Nanobody variants against a bacterial DUF433 domain-containing protein

The target is a bacterial DUF433 domain-containing protein: MPELEPTPQSIWQYLVSRPHPWRKQLYVKGRRLLASTVWQDMQLNTLSPEEAAENFSLPIAAVNEIIRYCEANHELIKMEAEEERYRLEQQGVRVESQAAS

The starting nanobody, numbered sequentially like the target, is: EVQLVESGGGVVQPGGSLRLSCAASGFTLRYGFLYWYRQAAGIERELIASIIFTGSTKYADSVKGRFTISRDNSENTMYLQMNSLRAEDTGLYYCVKEEPVPIGPGVYGLSYHWGQGTLVTVSS

Backbone model:
């Protein structure tokens, strides 16, 4: 009975869900690229939406949709980023705050 | 390097106003996910306001209608305007930047840069 969950595909033109054991956030349609990956790369590298569109080979409309999605689902994205770090730490991987250069 | 420096805290009577500033260096505020947190004695830190790169803002119910977060990209500074202050607003106020941490190909964790805090005391 999935009626309590939102219907994200009906709202989003460029984003789709993919099966995953614990991750719920959406992927860029036709890619194995998380929406949050684009959004987080923009933050880390101080990219404009136009620069992100060029760097990821996406239409500008898709980048703008990714931004809206990540804003609307920020808590989910935070929880999944924390879960990702937790799982890597269980495997003995040290997680640092060092930004990629 | 990212640095955040808060200022503008002080002692104020109930019903008064203060404006906190958070000066940022080492990154451009325009594209940051930014927060104000506060911490009263004996209580965990409370998220009270956020602003994201689209300009959208969110507020905790405890401050909604009284506090306004803003930023001035030309000054690379974030502000918190606090009006109608109450005794329960007393605490140490922090500005915070969310930072993605690359942890694998196309995969990010999150970390946070915290300022040192500025003290707000609301007392008669």
């Amino acid at each position: 009975m999935p009626e309590l969950e939102p219907t994200p595909q009906s709202i989003w033109q460029y984003l789709v869900s993919r099966p995953h054991p614990w991750r719920k956030q959406l992927y860029v349609k036709g890619r194995r690229l998380l929406a949050s990956t684009v959004w987080q790369d923009m933050q880390l590298n101080t990219l404009s939406p136009e620069e992100a569109a060029e760097n990821f080979s996406l239409p500008i409309a898709a980048v703008n949709e990714i931004i809206r999605y990540c804003e609307a689902n920020h808590e989910l994205i935070k929880m999944e980023a924390e879960e990702e770090r937790y799982r890597l730490e269980q495997q003995g991987v040290r997680v640092e705050s060092q930004a990629a250069s | 390097e990212v640095q955040l420096v808060e200022s503008g805290g002080g002692v104020v009577q109930p019903g008064g106003s203060l404006r906190l500033s958070c000066a940022a260096s080492g990154f451009t505020l325009r594209y940051g996910f930014l927060y104000w947190y506060r911490q009263a004695a004996g209580i965990e830190r409370e998220l009270i306001a956020s602003i994201i790169f689209t300009g959208s803002t969110k507020y905790a119910d405890s401050v909604k209608g009284r506090f306004t977060i803003s930023r001035d990209n030309s000054e690379n500074t974030m502000y918190l305007q606090m009006n109608s202050l109450r005794a329960e607003d007393t605490g140490l106020y922090y500005c915070v930047k969310e930072e993605p941490v690359p942890i694998g190909p196309g995969v990010y964790g999150l970390s946070y840069h915290w300022g040192q805090g500025t003290l707000v005391t609301v007392s008669s």

The structures are predicted, and every shift in binding comes from a computational assessment of those interfaces rather than from measurement.

The first design makes the changes F33->S/E98->L in the nanobody and is expected to be a far weaker binder than the start. The original F33, in CDR1, rests against the target's helical residues W39, Q43 and H74, while E98, in CDR3, hydrogen-bonds to that same histidine. Serine lacks the ring and a leucine side chain cannot make the bond, so either loss could matter, but the variant cannot be placed reliably. The start remains the current lead.

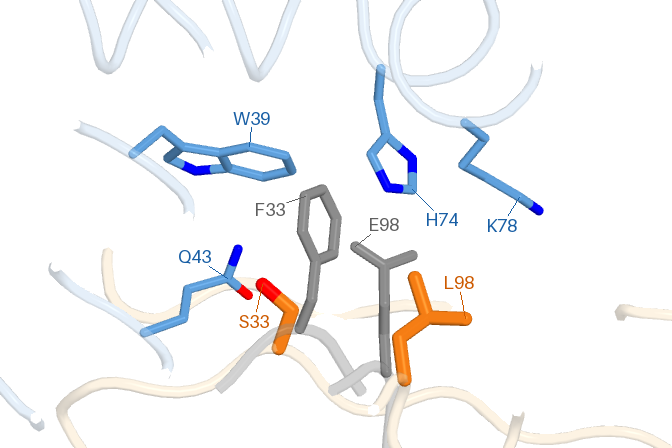
F33->S/E98->L laid onto the earlier pose near target W39, Q43 and H74, with old side chains gray, new ones orange and target residues blue. In every panel, a dashed line is a polar contact in that particular model; the text follows the consensus of the predictions, so the two can differ.

With S111->T in CDR3, predicted affinity is essentially unchanged. Serine only grazes target S97, and threonine brushes S97 and R85, so the extra methyl group seems to find little to do. The change is not kept.

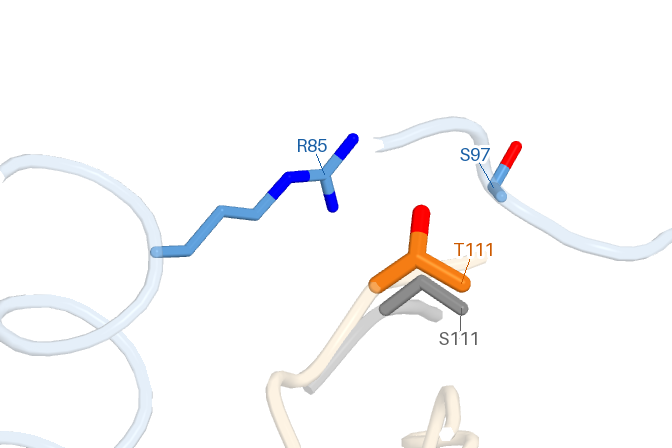
S111->T beside target R85 and S97.

The design S56->K/V101->I is level with the current lead by the score and is set aside. In CDR2, S56 hydrogen-bonds to target E71, whereas lysine hardly reaches it despite the complementary charge. In CDR3, V101 skims the target loop from V95 to Q98, and the larger isoleucine settles against target R85. The bond from nanobody Y35 to target H74 also disappears, so gains and losses may cancel.

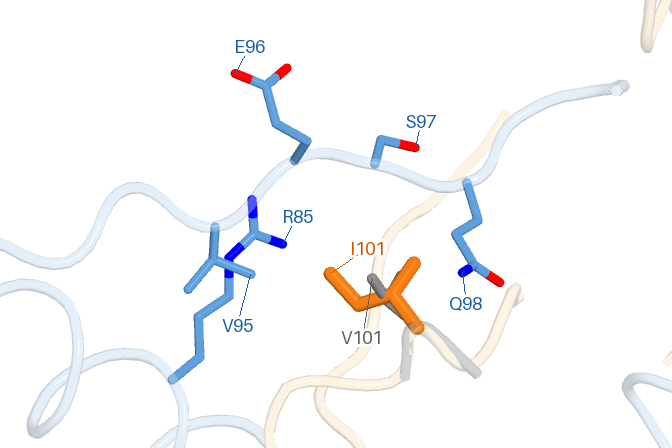
V101->I with target R85 and V95 through Q98.

Combining V101->W/G106->A is predicted to destabilize the complex. Tryptophan puts considerable bulk at a lightly engaged position, and alanine restricts the backbone where G106 hydrogen-bonds to target T37. Either could disturb CDR3, though there is no dependable structure to show how.

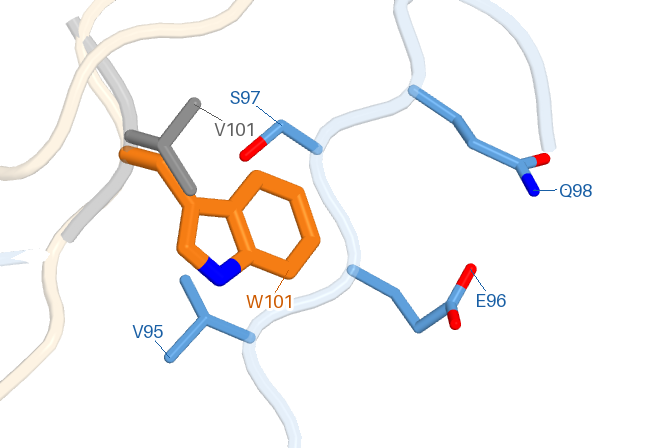
V101->W beside target V95, E96, S97 and Q98.

For E98->H/P100->H, predicted affinity is much lower. In the current lead, E98 bonds to target H74 and P100 lies against target Q40 and Q43. The histidines remove both a negative charge and proline's constraint on the loop. Their own contacts are uncertain, and the two effects cannot be separated.

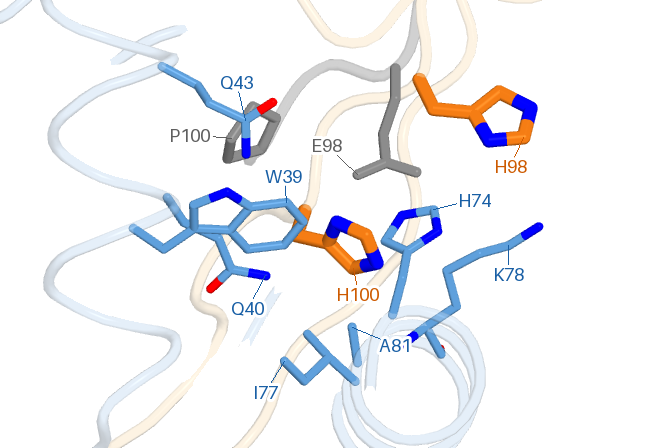
E98->H/P100->H laid onto the earlier pose near target Q40, Q43 and H74.

At the same positions, E98->D/P100->V is far inferior to the current lead by the score. Aspartate keeps the charge but is one carbon shorter, and may fall short of target H74. Valine stays hydrophobic but gives up the ring that fixes the backbone. Reach and shape may therefore count here, although the binding arrangement is unresolved.

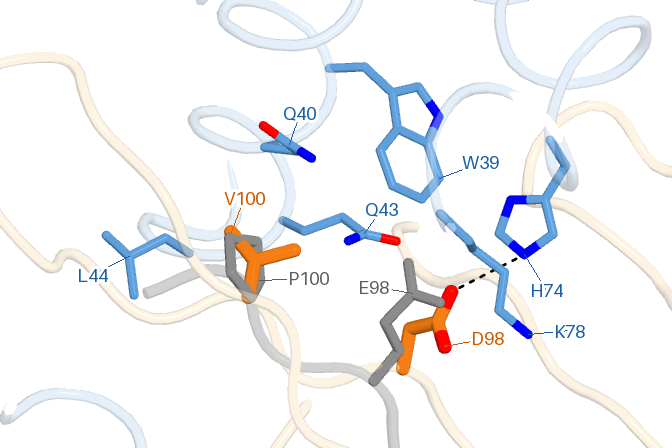
E98->D/P100->V with target Q40, Q43, L44 and H74.

The CDR1 change Y31->W is expected to bind about as well as the current lead. Tyrosine leans on target T46, and tryptophan spreads further along that loop to L47 and S48. The contacts do not explain why this broader coverage brings no benefit, and tyrosine stays.

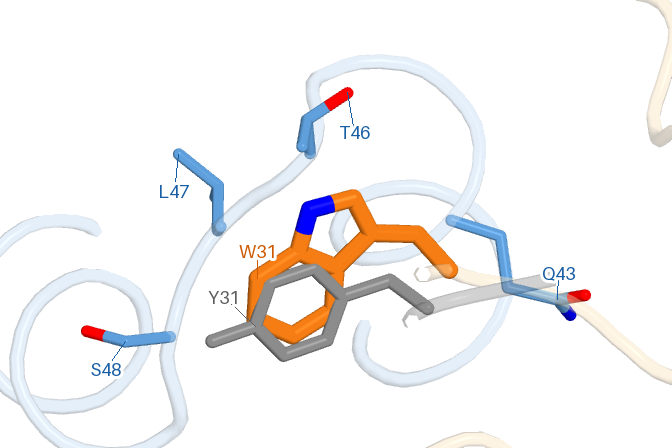
Y31->W beside target T46, L47 and S48.

Next, E98->Y/G109->R is predicted to destabilize the complex severely. Tyrosine replaces the carboxylate that bonds to target H74 with a bulky neutral ring. Arginine adds a long, charged side chain where glycine only just meets target A81. Lost pairing and crowding are both plausible, but the modelled placement is too uncertain to decide.

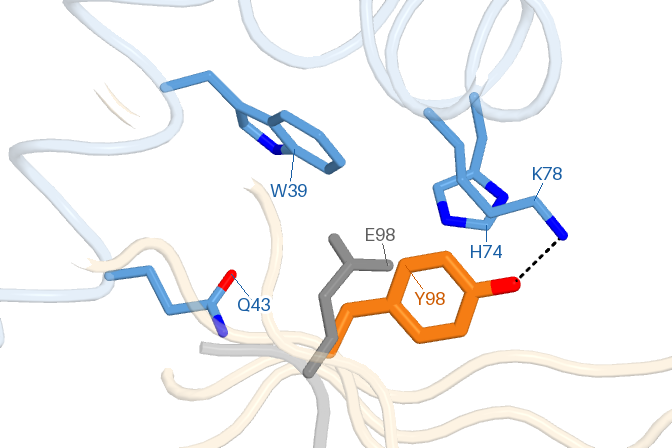
E98->Y among target W39, Q43, H74 and K78.

On its own, P100->R is expected to give a much weaker binder. Here the cost belongs to one position. Proline fits compactly against the target helix at Q40 and Q43, and probably helps set the path of CDR3. A long, flexible arginine seems suited to neither job, though where it ends up is unclear.

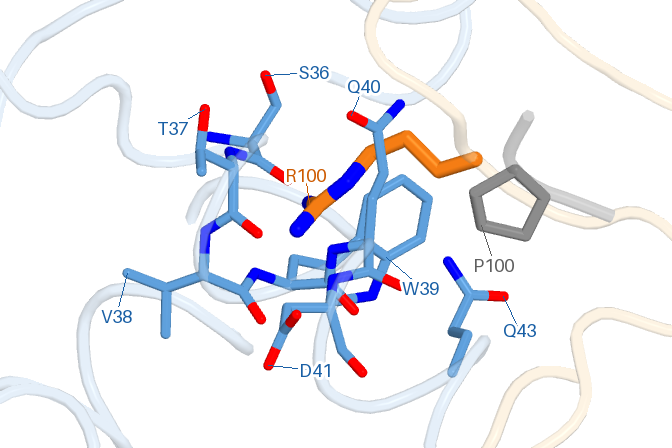
P100->R laid onto the earlier pose near target T37, W39, Q40 and Q43.

Predicted affinity for S56->V/P100->V is lower than for the current lead. The changes remove the hydroxyl that bonds to target E71 and the proline against Q40 and Q43, and no trustworthy pose emerges. The penalty is smaller than when P100->V accompanies E98->D, hinting that shortening E98 has a cost of its own.

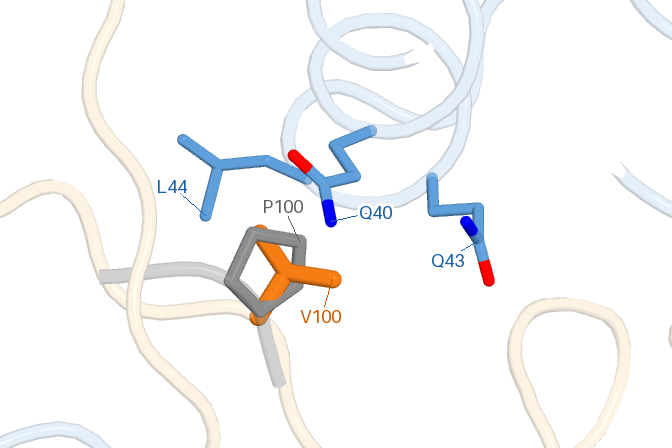
P100->V beside target Q40, Q43 and L44.

The design V101->K/Y108->L is greatly inferior by the score. Nanobody Y108 lies across target T37, Q40 and D41 and hydrogen-bonds to D41, and leucine offers neither its flat ring nor its hydroxyl. That is a likely cost, but lysine also brings positive charge near target R85, and the variant's contacts cannot be assigned.

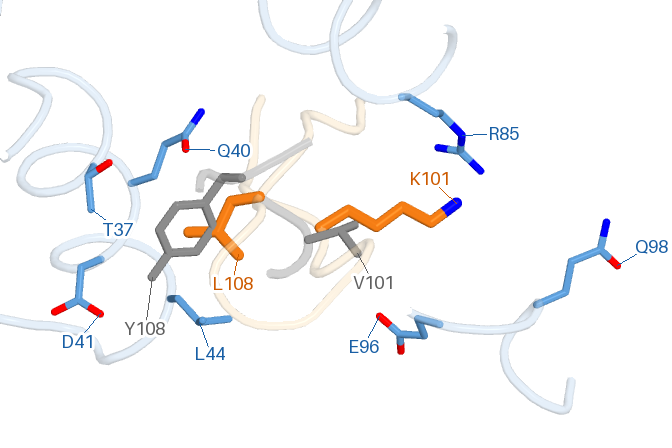
V101->K/Y108->L with target T37, Q40, D41 and R85.

With F33->N/F53->W, the nanobody is expected to be a far weaker binder. Both phenylalanines touch target W39 and Q43, with F33 also reaching H74 and F53, in CDR2, reaching I67. Asparagine removes hydrophobic surface, while tryptophan may not fit the available space. Without a reliable pose, both explanations remain tentative.

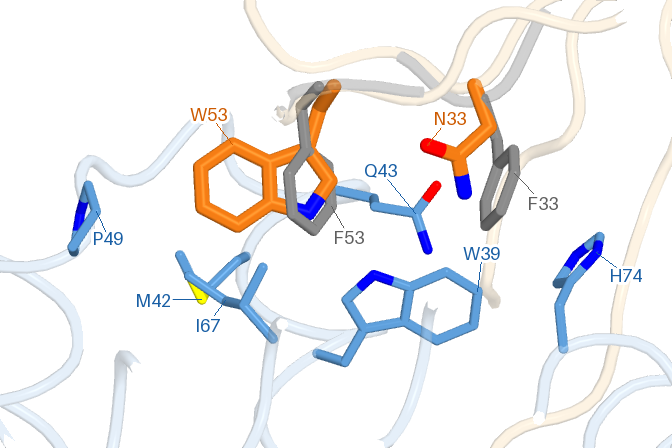
F33->N/F53->W laid onto the earlier pose near target W39, Q43, I67 and H74.

The single CDR2 change I52->T is predicted to stabilize the complex. Isoleucine simply presses against target E71, whereas threonine keeps that contact and adds a hydrogen bond. Nearby, nanobody T54 gains packing and a backbone hydrogen bond with the same glutamate. Giving this acidic residue polar partners apparently outweighs the loss of nanobody Y35's bond and packing with target H74. This design replaces the start as the current lead.

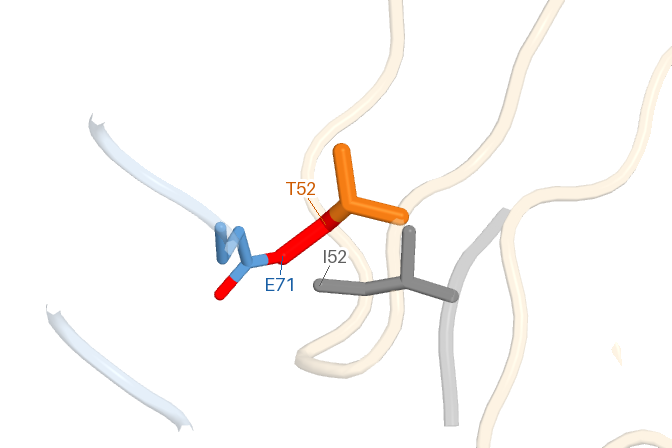
I52->T beside target E71.

On that background, F53->R/T54->S has higher predicted affinity. F53 sits against target W39 and I67, while arginine instead lies along M42 and hydrogen-bonds to the backbone of L47, uses that suit its aliphatic stem and polar tip. Both changed positions keep their hydrogen bonds to target E71, though serine loses threonine's packing there, and nanobody I103 gains contact with target V95. Arginine looks the likelier contributor but is not tested alone. Both changes pass into the current lead.

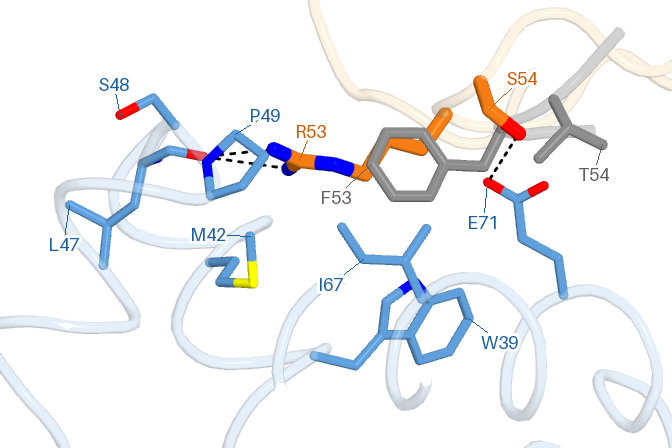
F53->R/T54->S with target W39, M42, L47, I67 and E71.

The design S54->T/L110->F is superior by the score and becomes the current lead. Restoring threonine recovers the packing against target E71. In CDR3, L110 contacts target K78 and A81 and makes a backbone hydrogen bond with R85. Phenylalanine gives up that bond but keeps the packing and extends it to W39, Q40 and I77, bridging two helical stretches. Nanobody G109 gains a backbone bond to target Q40 and P100 reaches target L44, while Y31 and R53 lose their packing on target L47 and M42, respectively. A better-filled groove is a reasonable explanation, although the threonine may share the credit.

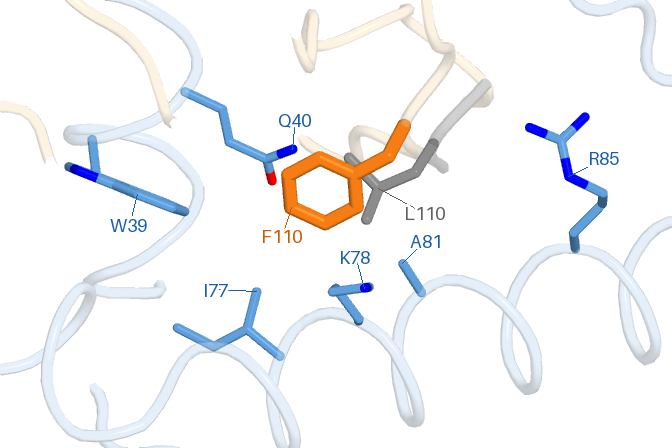
L110->F among target W39, Q40, I77, K78, A81 and R85.

Changing F110->S is predicted to destabilize the complex sharply. Serine loses all of the ring's packing on target W39, Q40, I77, K78 and A81 and merely brushes R85. The bond from the neighboring G109 to target Q40 goes too. This isolated change argues that the site needs hydrophobic bulk, and phenylalanine is retained.

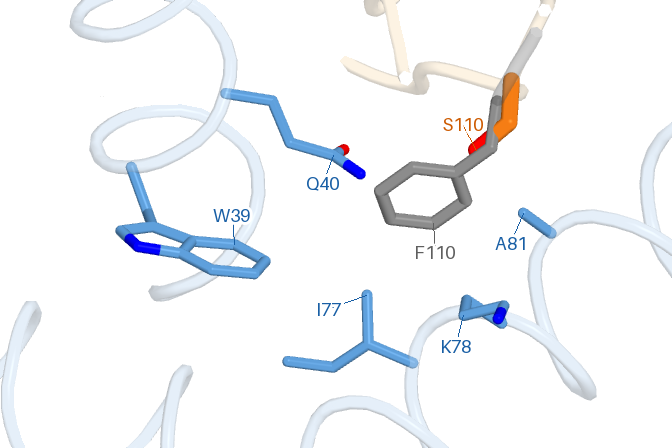
F110->S with target W39, Q40, I77, K78 and A81.

The best design overall carries I52->T/F53->R/L110->F and is expected to be a far stronger binder than the start, with moderate confidence in its modelled interface: EVQLVESGGGVVQPGGSLRLSCAASGFTLRYGFLYWYRQAAGIERELIASITRTGSTKYADSVKGRFTISRDNSENTMYLQMNSLRAEDTGLYYCVKEEPVPIGPGVYGFSYHWGQGTLVTVSS

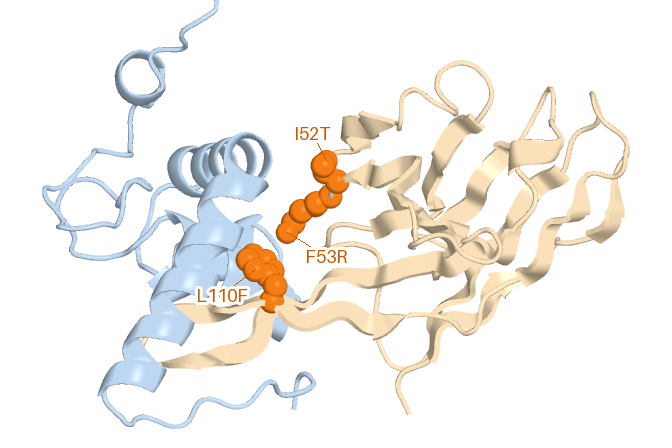
The final complex, with the target pale blue, the nanobody pale orange and the side chains that differ from the start as orange spheres.

The predictions favor a binder that covers the target's helical face with rings and gives its polar groups specific partners. Around target E71, they favor small hydrogen-bonding side chains, threonine at binder positions 52 and 54, alongside arginine at 53. Between target W39 and I77, they favor a large hydrophobic residue at binder position 110. They also favor keeping binder F33 against target W39, E98 paired with target H74, P100 against target Q40 and Q43, G106 bonded to target T37, and Y108 bonded to target D41, although among these only P100 is tested alone. Extra size at binder positions 31 and 111 offers no predicted gain. The things to avoid are replacing the proline at 100, altering the length or charge of E98, and trading the aromatic rings at 33, 108 and 110 for smaller side chains.